# Editing a nanobody against a HicB antitoxin

The target is a type II toxin-antitoxin system HicB family antitoxin from an unclassified Limosilactobacillus.

Target sequence: MTKVKYAALLEHKDGEYQLTFPDVLDASARGETKDDALENAKLALAITLNDMITHYESLPQARSLADLQRRYGGKEIINVEVDLDAY

Starting nanobody, numbered sequentially: QVQLVESGGGLVQAGGSLRLSCAASGYTSSTVLYGWFRQAPGKEREGVAAMTSSGGRKLYADSVKGRFTISRDKGKNTVYLQMDSLKPEDTATYYCAANDLSGRSSGWNHWGQGTQVTVSS

Co-folded model of the target and the binder:
Amino acid sequence: MTKVKYAALLEHKDGEYQLTFPDVLDASARGETKDDALENAKLALAITLNDMITHYESLPQARSLADLQRRYGGKEIINVEVDLDAY
Amino acid sequence: QVQLVESGGGLVQAGGSLRLSCAASGYTSSTVLYGWFRQAPGKEREGVAAMTSSGGRKLYADSVKGRFTISRDKGKNTVYLQMDSLKPEDTATYYCAANDLSGRSSGWNHWGQGTQVTVSS
Repeated sequence: MTKVKYAALLEHKDGEYQLTFPDVLDASARGETKDDALENAKLALAITLNDMITHYESLPQARSLADLQRRYGGKEIINVEVDLDAY
Repeated sequence: QVQLVESGGGLVQAGGSLRLSCAASGYTSSTVLYGWFRQAPGKEREGVAAMTSSGGRKLYADSVKGRFTISRDKGKNTVYLQMDSLKPEDTATYYCAANDLSGRSSGWNHWGQGTQVTVSS
């Protein structure tokens, strides 16, 4: 297994949950519940990272939780994990 | 920090084989990809092969599929590129690279010095 973790910002806006990844901008996701948004975000992250790998693009830096808490400390921050070998 | 050193390049006749080696040190669990790239004079550098650090996933450029094989020996901390059925168009400087997610830079953020592969017709 080659696991990677990226932090996502969780917001509740316009009646839905939204997850965005400061380090992986194309991987945003939404859902009616936190659990739906998280599942969608995991899939979006996996698809985005896989596309980068298949094009020989490097994967982006995974900034530390401490760095992201300093910049985005007013928002809920969660780590999302993907296994690169599963694709 | 990740350090990479290539070896195994040289001159070979078309149809021949070479195995490139890339000795890796300083890698951690955040070192998630290894790759081989090549650059011929007057051309852009191109990806040749890549793998996840576990070896569970590998990919190849269309031009080398079926001829080249990437692998890694964790015990020796070495990444390999086995090149079979070599063609003159495979002539290039070959670079080993790694992607480490803890680094600040974007892009493949660790590179070896390169090793020359020359395939004569």

All structures and binding effects here are computed, and none has been tested experimentally.

## 1. What does L59W+N99R+R104T do?

Prediction: A large loss against the starting design, our reference. Binder L59 rests against target I53, T54 and Y56, while binder N99 hydrogen-bonds to the backbone of the target's own L59. Bulkier replacements may crowd both sites, but the mutant has no reliable pose to inspect.

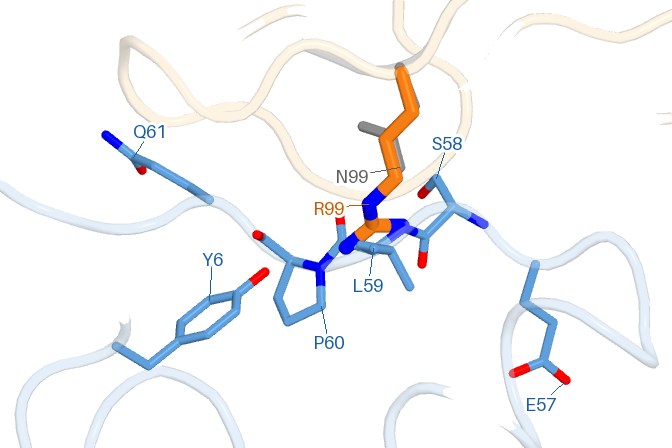
N99R overlaid on the reference pose near target E57–Q61, with the old side chain gray, the new one orange and target residues blue. Throughout, dashed lines are the polar contacts of just the one model drawn; the text goes by what most predictions agree on, which may be fewer bonds.

## 2. How does T52A+R57F+W108F fare?

Prediction: The modelled interface deteriorates sharply, leaving no dependable pose. Binder T52, R57 and W108 hydrogen-bond to target D85, N50 and the Y56 backbone, respectively. None of the new side chains can do that, a plausible combined cause.

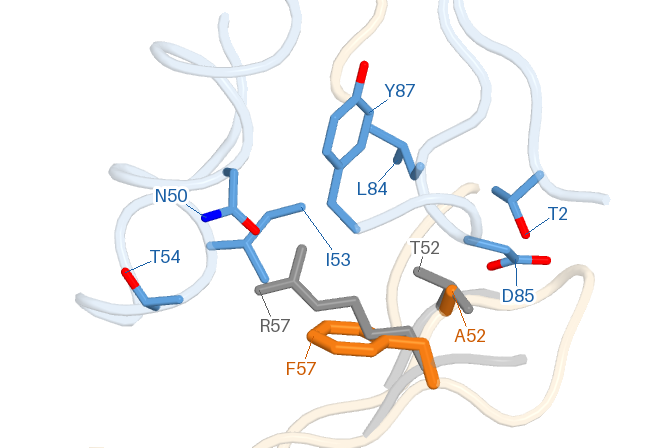
R57F and T52A on the reference pose, near target T2, N50, D85 and Y87.

## 3. What about N99F alone?

Prediction: This edit is predicted to be severely damaging, and the placement becomes uncertain. A bulky ring replaces the amide that bonds to the target L59 backbone, suggesting that this site needs a polar partner, has limited room, or both.

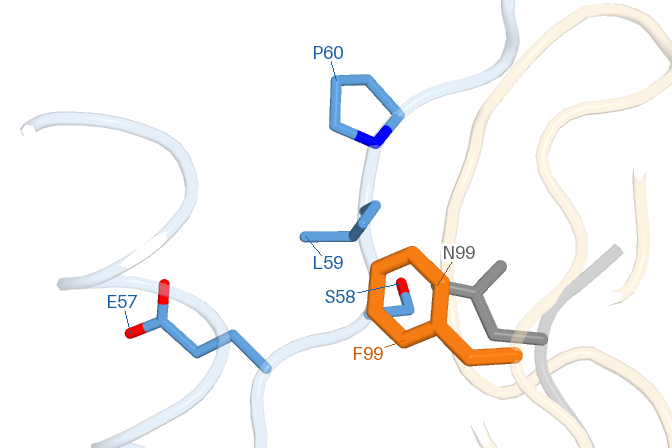
N99F on the reference pose, beside target E57–P60.

## 4. What follows from S53T+L59F+L101R?

Prediction: The mutant is far less likely to bind, by the model, and finds no convincing pose. Binder L101 lies against target V4, Y6 and L59, a greasy patch that probably suits arginine's charge poorly. The two CDR2 edits could also contribute.

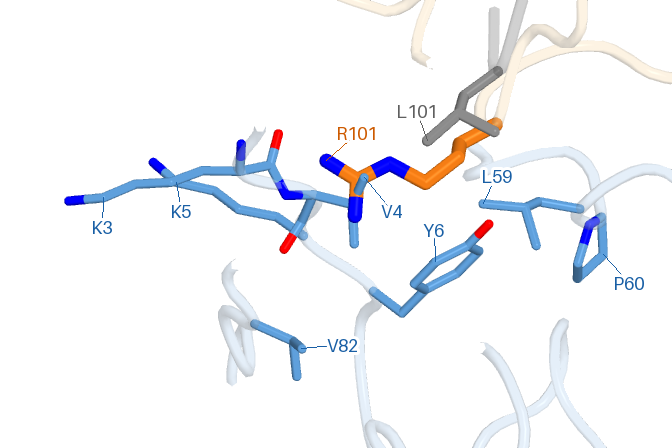
L101R on the reference pose, near target V4, Y6 and L59.

## 5. How does L33I+R57S+S102T compare?

Prediction: A large loss, with the docking unresolved. Serine is probably too short to replace binder R57 against target N50 and Y87. Branching closer to the backbone at binder 33 may also disturb its fit with target I53 and L59.

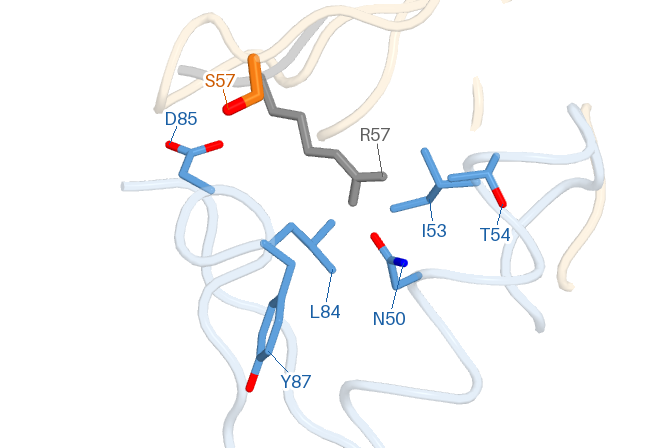
R57S on the reference pose, near target N50 and Y87.

## 6. What happens with T31N+N99Q+S105G?

Prediction: The modelled interface improves, and this mutant becomes the reference. Binder T31 had no lasting contact, whereas N31 hydrogen-bonds to the target K3 backbone. Binder Q99 keeps an amide on a longer arm and bonds to the backbones of target E57 and L59. G105 only grazes target Q61. The added bonds may outweigh some lost packing, though no edit is isolated.

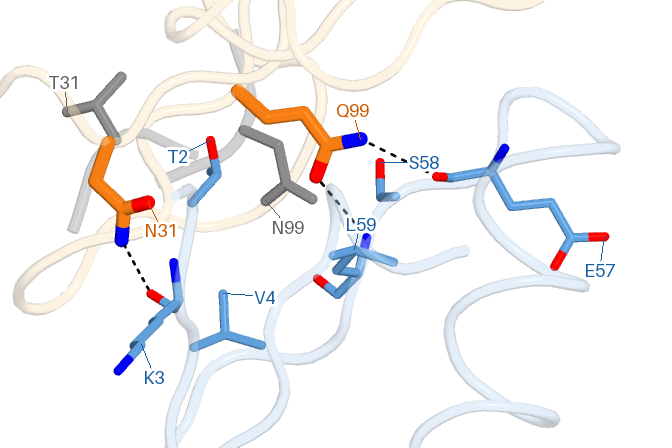
N99Q and T31N with target T2–V4 and E57–L59.

## 7. What does R104W do?

Prediction: It is predicted to impair binding. Binder R104 only brushes target Q61, while W104 makes a backbone hydrogen bond to Q61 and leans on target S64. These added contacts do not explain the loss.

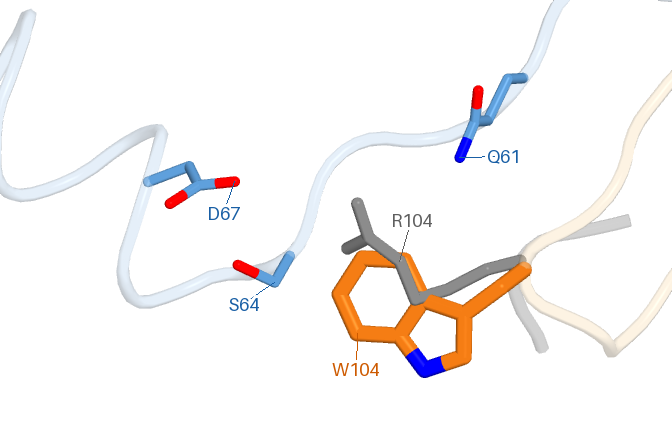
R104W near target Q61, S64 and D67.

## 8. How does L101F fare?

Prediction: A gain, so F101 joins the reference. Binder L101 now contacts target V4 and L59, whereas phenylalanine meets V4, Y6 and A62. The broader ring probably covers this hydrophobic patch better. Binder V32 and T52 also gain packing against target L84, although binder N31 loses its bond.

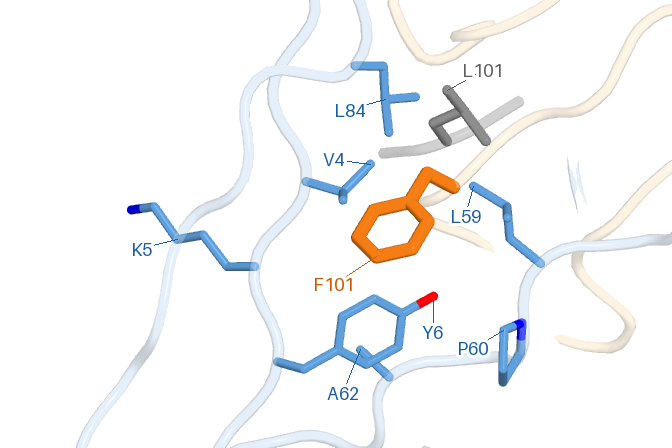
L101F among target V4, Y6, L59 and A62.

## 9. What about L33A+T52I+G107K?

Prediction: Binding is predicted to suffer greatly, and no clear pose emerges. Isoleucine lacks the hydroxyl that binder T52 offers target D85. Lysine may also crowd target S58 and L59, which binder G107 skims.

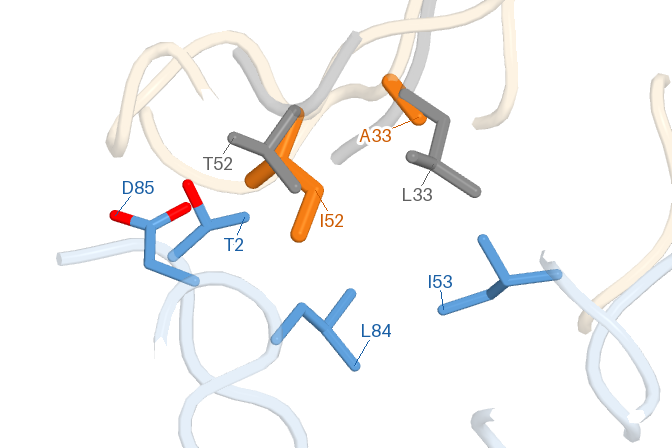
T52I and L33A on the reference pose, near target T2, I53, L84 and D85.

## 10. What comes of T52L+S53I+Q99Y?

Prediction: Another large loss, without a trustworthy pose. Binder 52 again gives up its hydroxyl. Tyrosine puts a ring where binder Q99 bonds to the target backbone, echoing N99F, though the edits cannot be separated here.

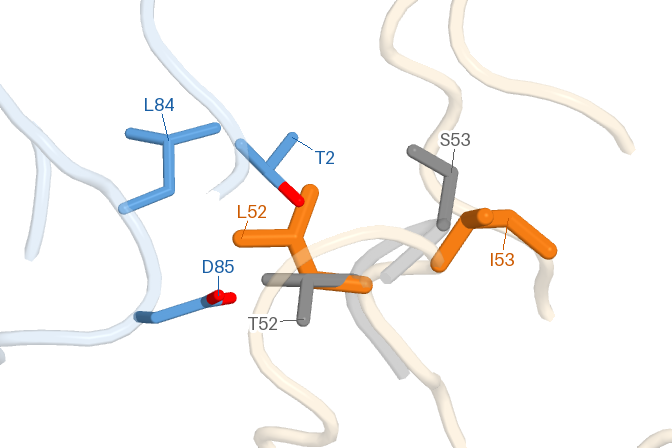
T52L and S53I on the reference pose, near target T2, L84 and D85.

## 11. How does T52Y+S53R+L59W compare?

Prediction: The modelled interface deteriorates badly, with no settled placement. Tyrosine has a hydroxyl, but probably holds it too far out to mimic binder T52 at target D85. All three edits add bulk, so CDR2 may simply stop fitting.

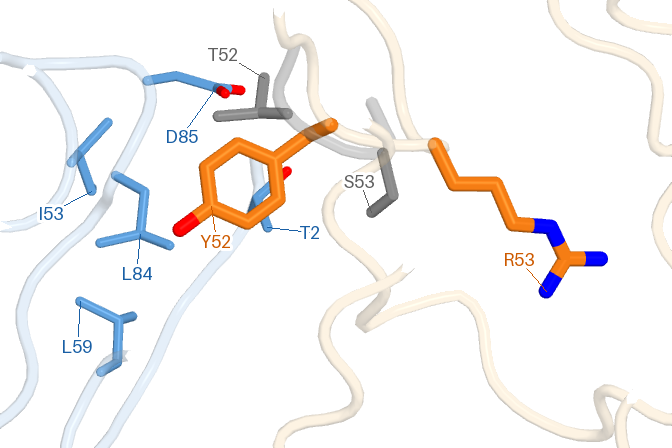
T52Y and S53R on the reference pose, near target T2, L84 and D85.

## 12. What happens with S54V+G56H+W108Y?

Prediction: The mutant is much less likely to bind, by the model, and its pose is uncertain. Valine cannot reproduce the side-chain bonding of binder S54 to target T2 and D85. Tyrosine may also miss the target Y56 backbone that binder W108 reaches.

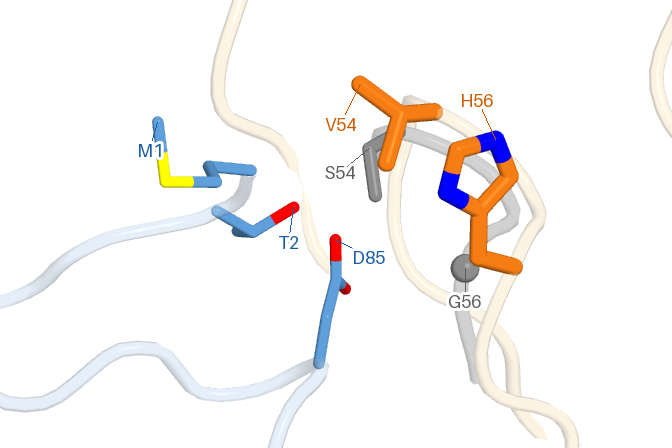
S54V and G56H on the reference pose, beside target M1, T2 and D85.

## 13. What does S53P+S54N+R104Q do?

Prediction: It is predicted to be highly damaging, with no reliable pose. Asparagine is polar but longer than binder S54, and proline restricts the neighboring backbone. Either could misalign the bonds to target T2 and D85.

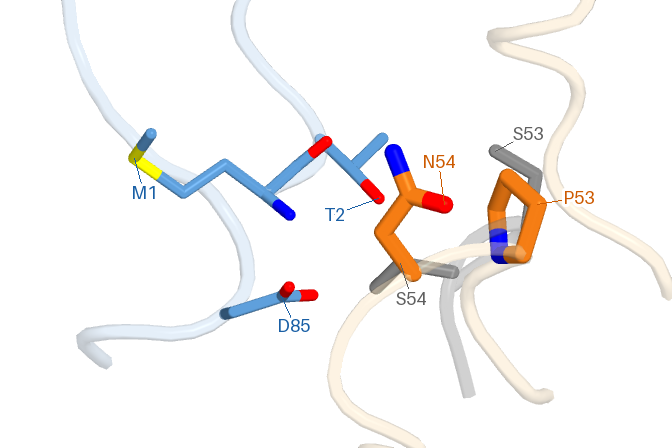
S54N and S53P on the reference pose, beside target M1, T2 and D85.

## 14. How does V32N+G103Y+R104Q fare?

Prediction: A large loss, with a shifted pose. Binder V32 sits against target T2 and L84, but the polar N32 only grazes T2. Binder 103 loses its backbone bond to target Q61, and binder F101 leaves target Y6. The shift may matter more than any single contact.

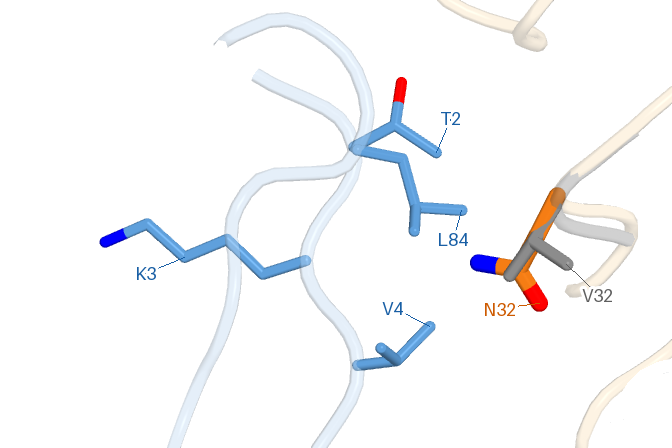
V32N near target T2, V4 and L84.

## 15. What about K58I+G103A+R104G?

Prediction: The combination is predicted to be advantageous and becomes the reference. Binder 58 makes no lasting target contact either way, and A103 gives up the bond to target Q61. Binder 104 moves from brushing Q61 to skimming target V4, K5 and A62.

Glycine's flexibility may let CDR3 resettle, but the clearest additions lie elsewhere. Binder N31 regains the target K3 backbone and binder R57 bonds to the target L84 backbone, while binder V32 loses its packing.

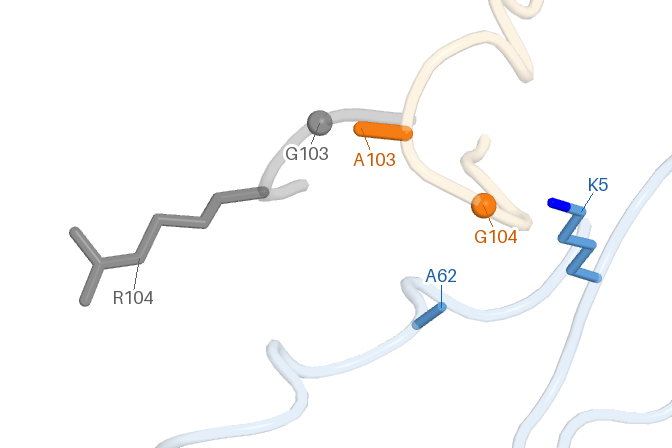
R104G and G103A near target K5 and A62, with the old binder overlaid on the new pose.

## 16. What does N31I do?

Prediction: The edit is predicted to impair binding, so N31 stays. Binder N31 touches target K3 and bonds to its backbone, whereas isoleucine makes no lasting contact. Binder R57 also loses its bond to target L84. The restored packing of binder V32 apparently does not compensate.

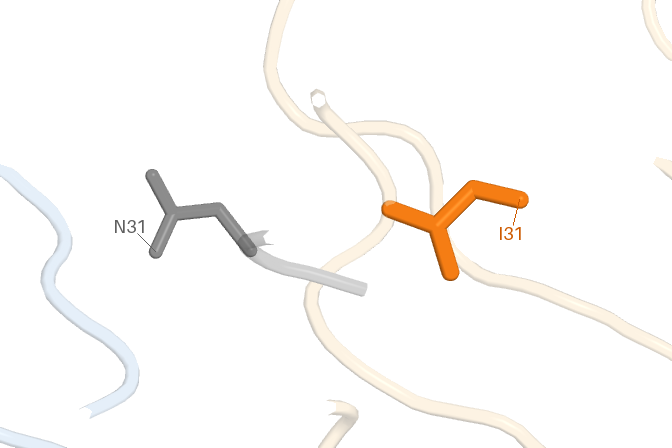
N31I with the old binder overlaid on the new pose and no target residue close enough to draw.

## What does this target want from a binder?

The best design is mutant 15, carrying T31N+K58I+N99Q+L101F+G103A+R104G+S105G. Its modelled interface is confident, and it is predicted to bind far better than the start.

Final sequence: QVQLVESGGGLVQAGGSLRLSCAASGYTSSNVLYGWFRQAPGKEREGVAAMTSSGGRILYADSVKGRFTISRDKGKNTVYLQMDSLKPEDTATYYCAAQDFSAGGSGWNHWGQGTQVTVSS

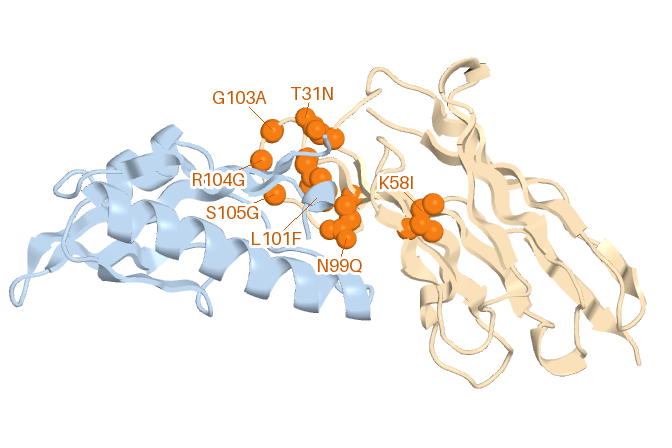
The final complex, with the target pale blue, the binder pale orange and changed side chains as orange spheres.

The predictions favor hydrogen bonds to the target's exposed backbone. Amides at binder 31 and 99 serve target K3, E57 and L59. The backbone of binder G105–G107 pairs with target K5, A62, P60 and L59, and binder W108 bonds to target Y56 and S58.

They also favor well-fitted hydrophobic groups: binder F101 against target V4, L59 and L84, binder L33 and L59 against target I53, and framework F37 and A50 around target Y56.

In CDR2, the favored designs keep the small hydroxyl residues T52 and S54 facing target D85, and the long R57 reaching target N50, L84 and Y87. These were only changed alongside other edits, so their individual importance is inferred.

Single edits argue against phenylalanine at binder 99, tryptophan at 104 and isoleucine at 31. Combined edits suggest also avoiding charge at 101 and extra bulk at 52–54 or 59.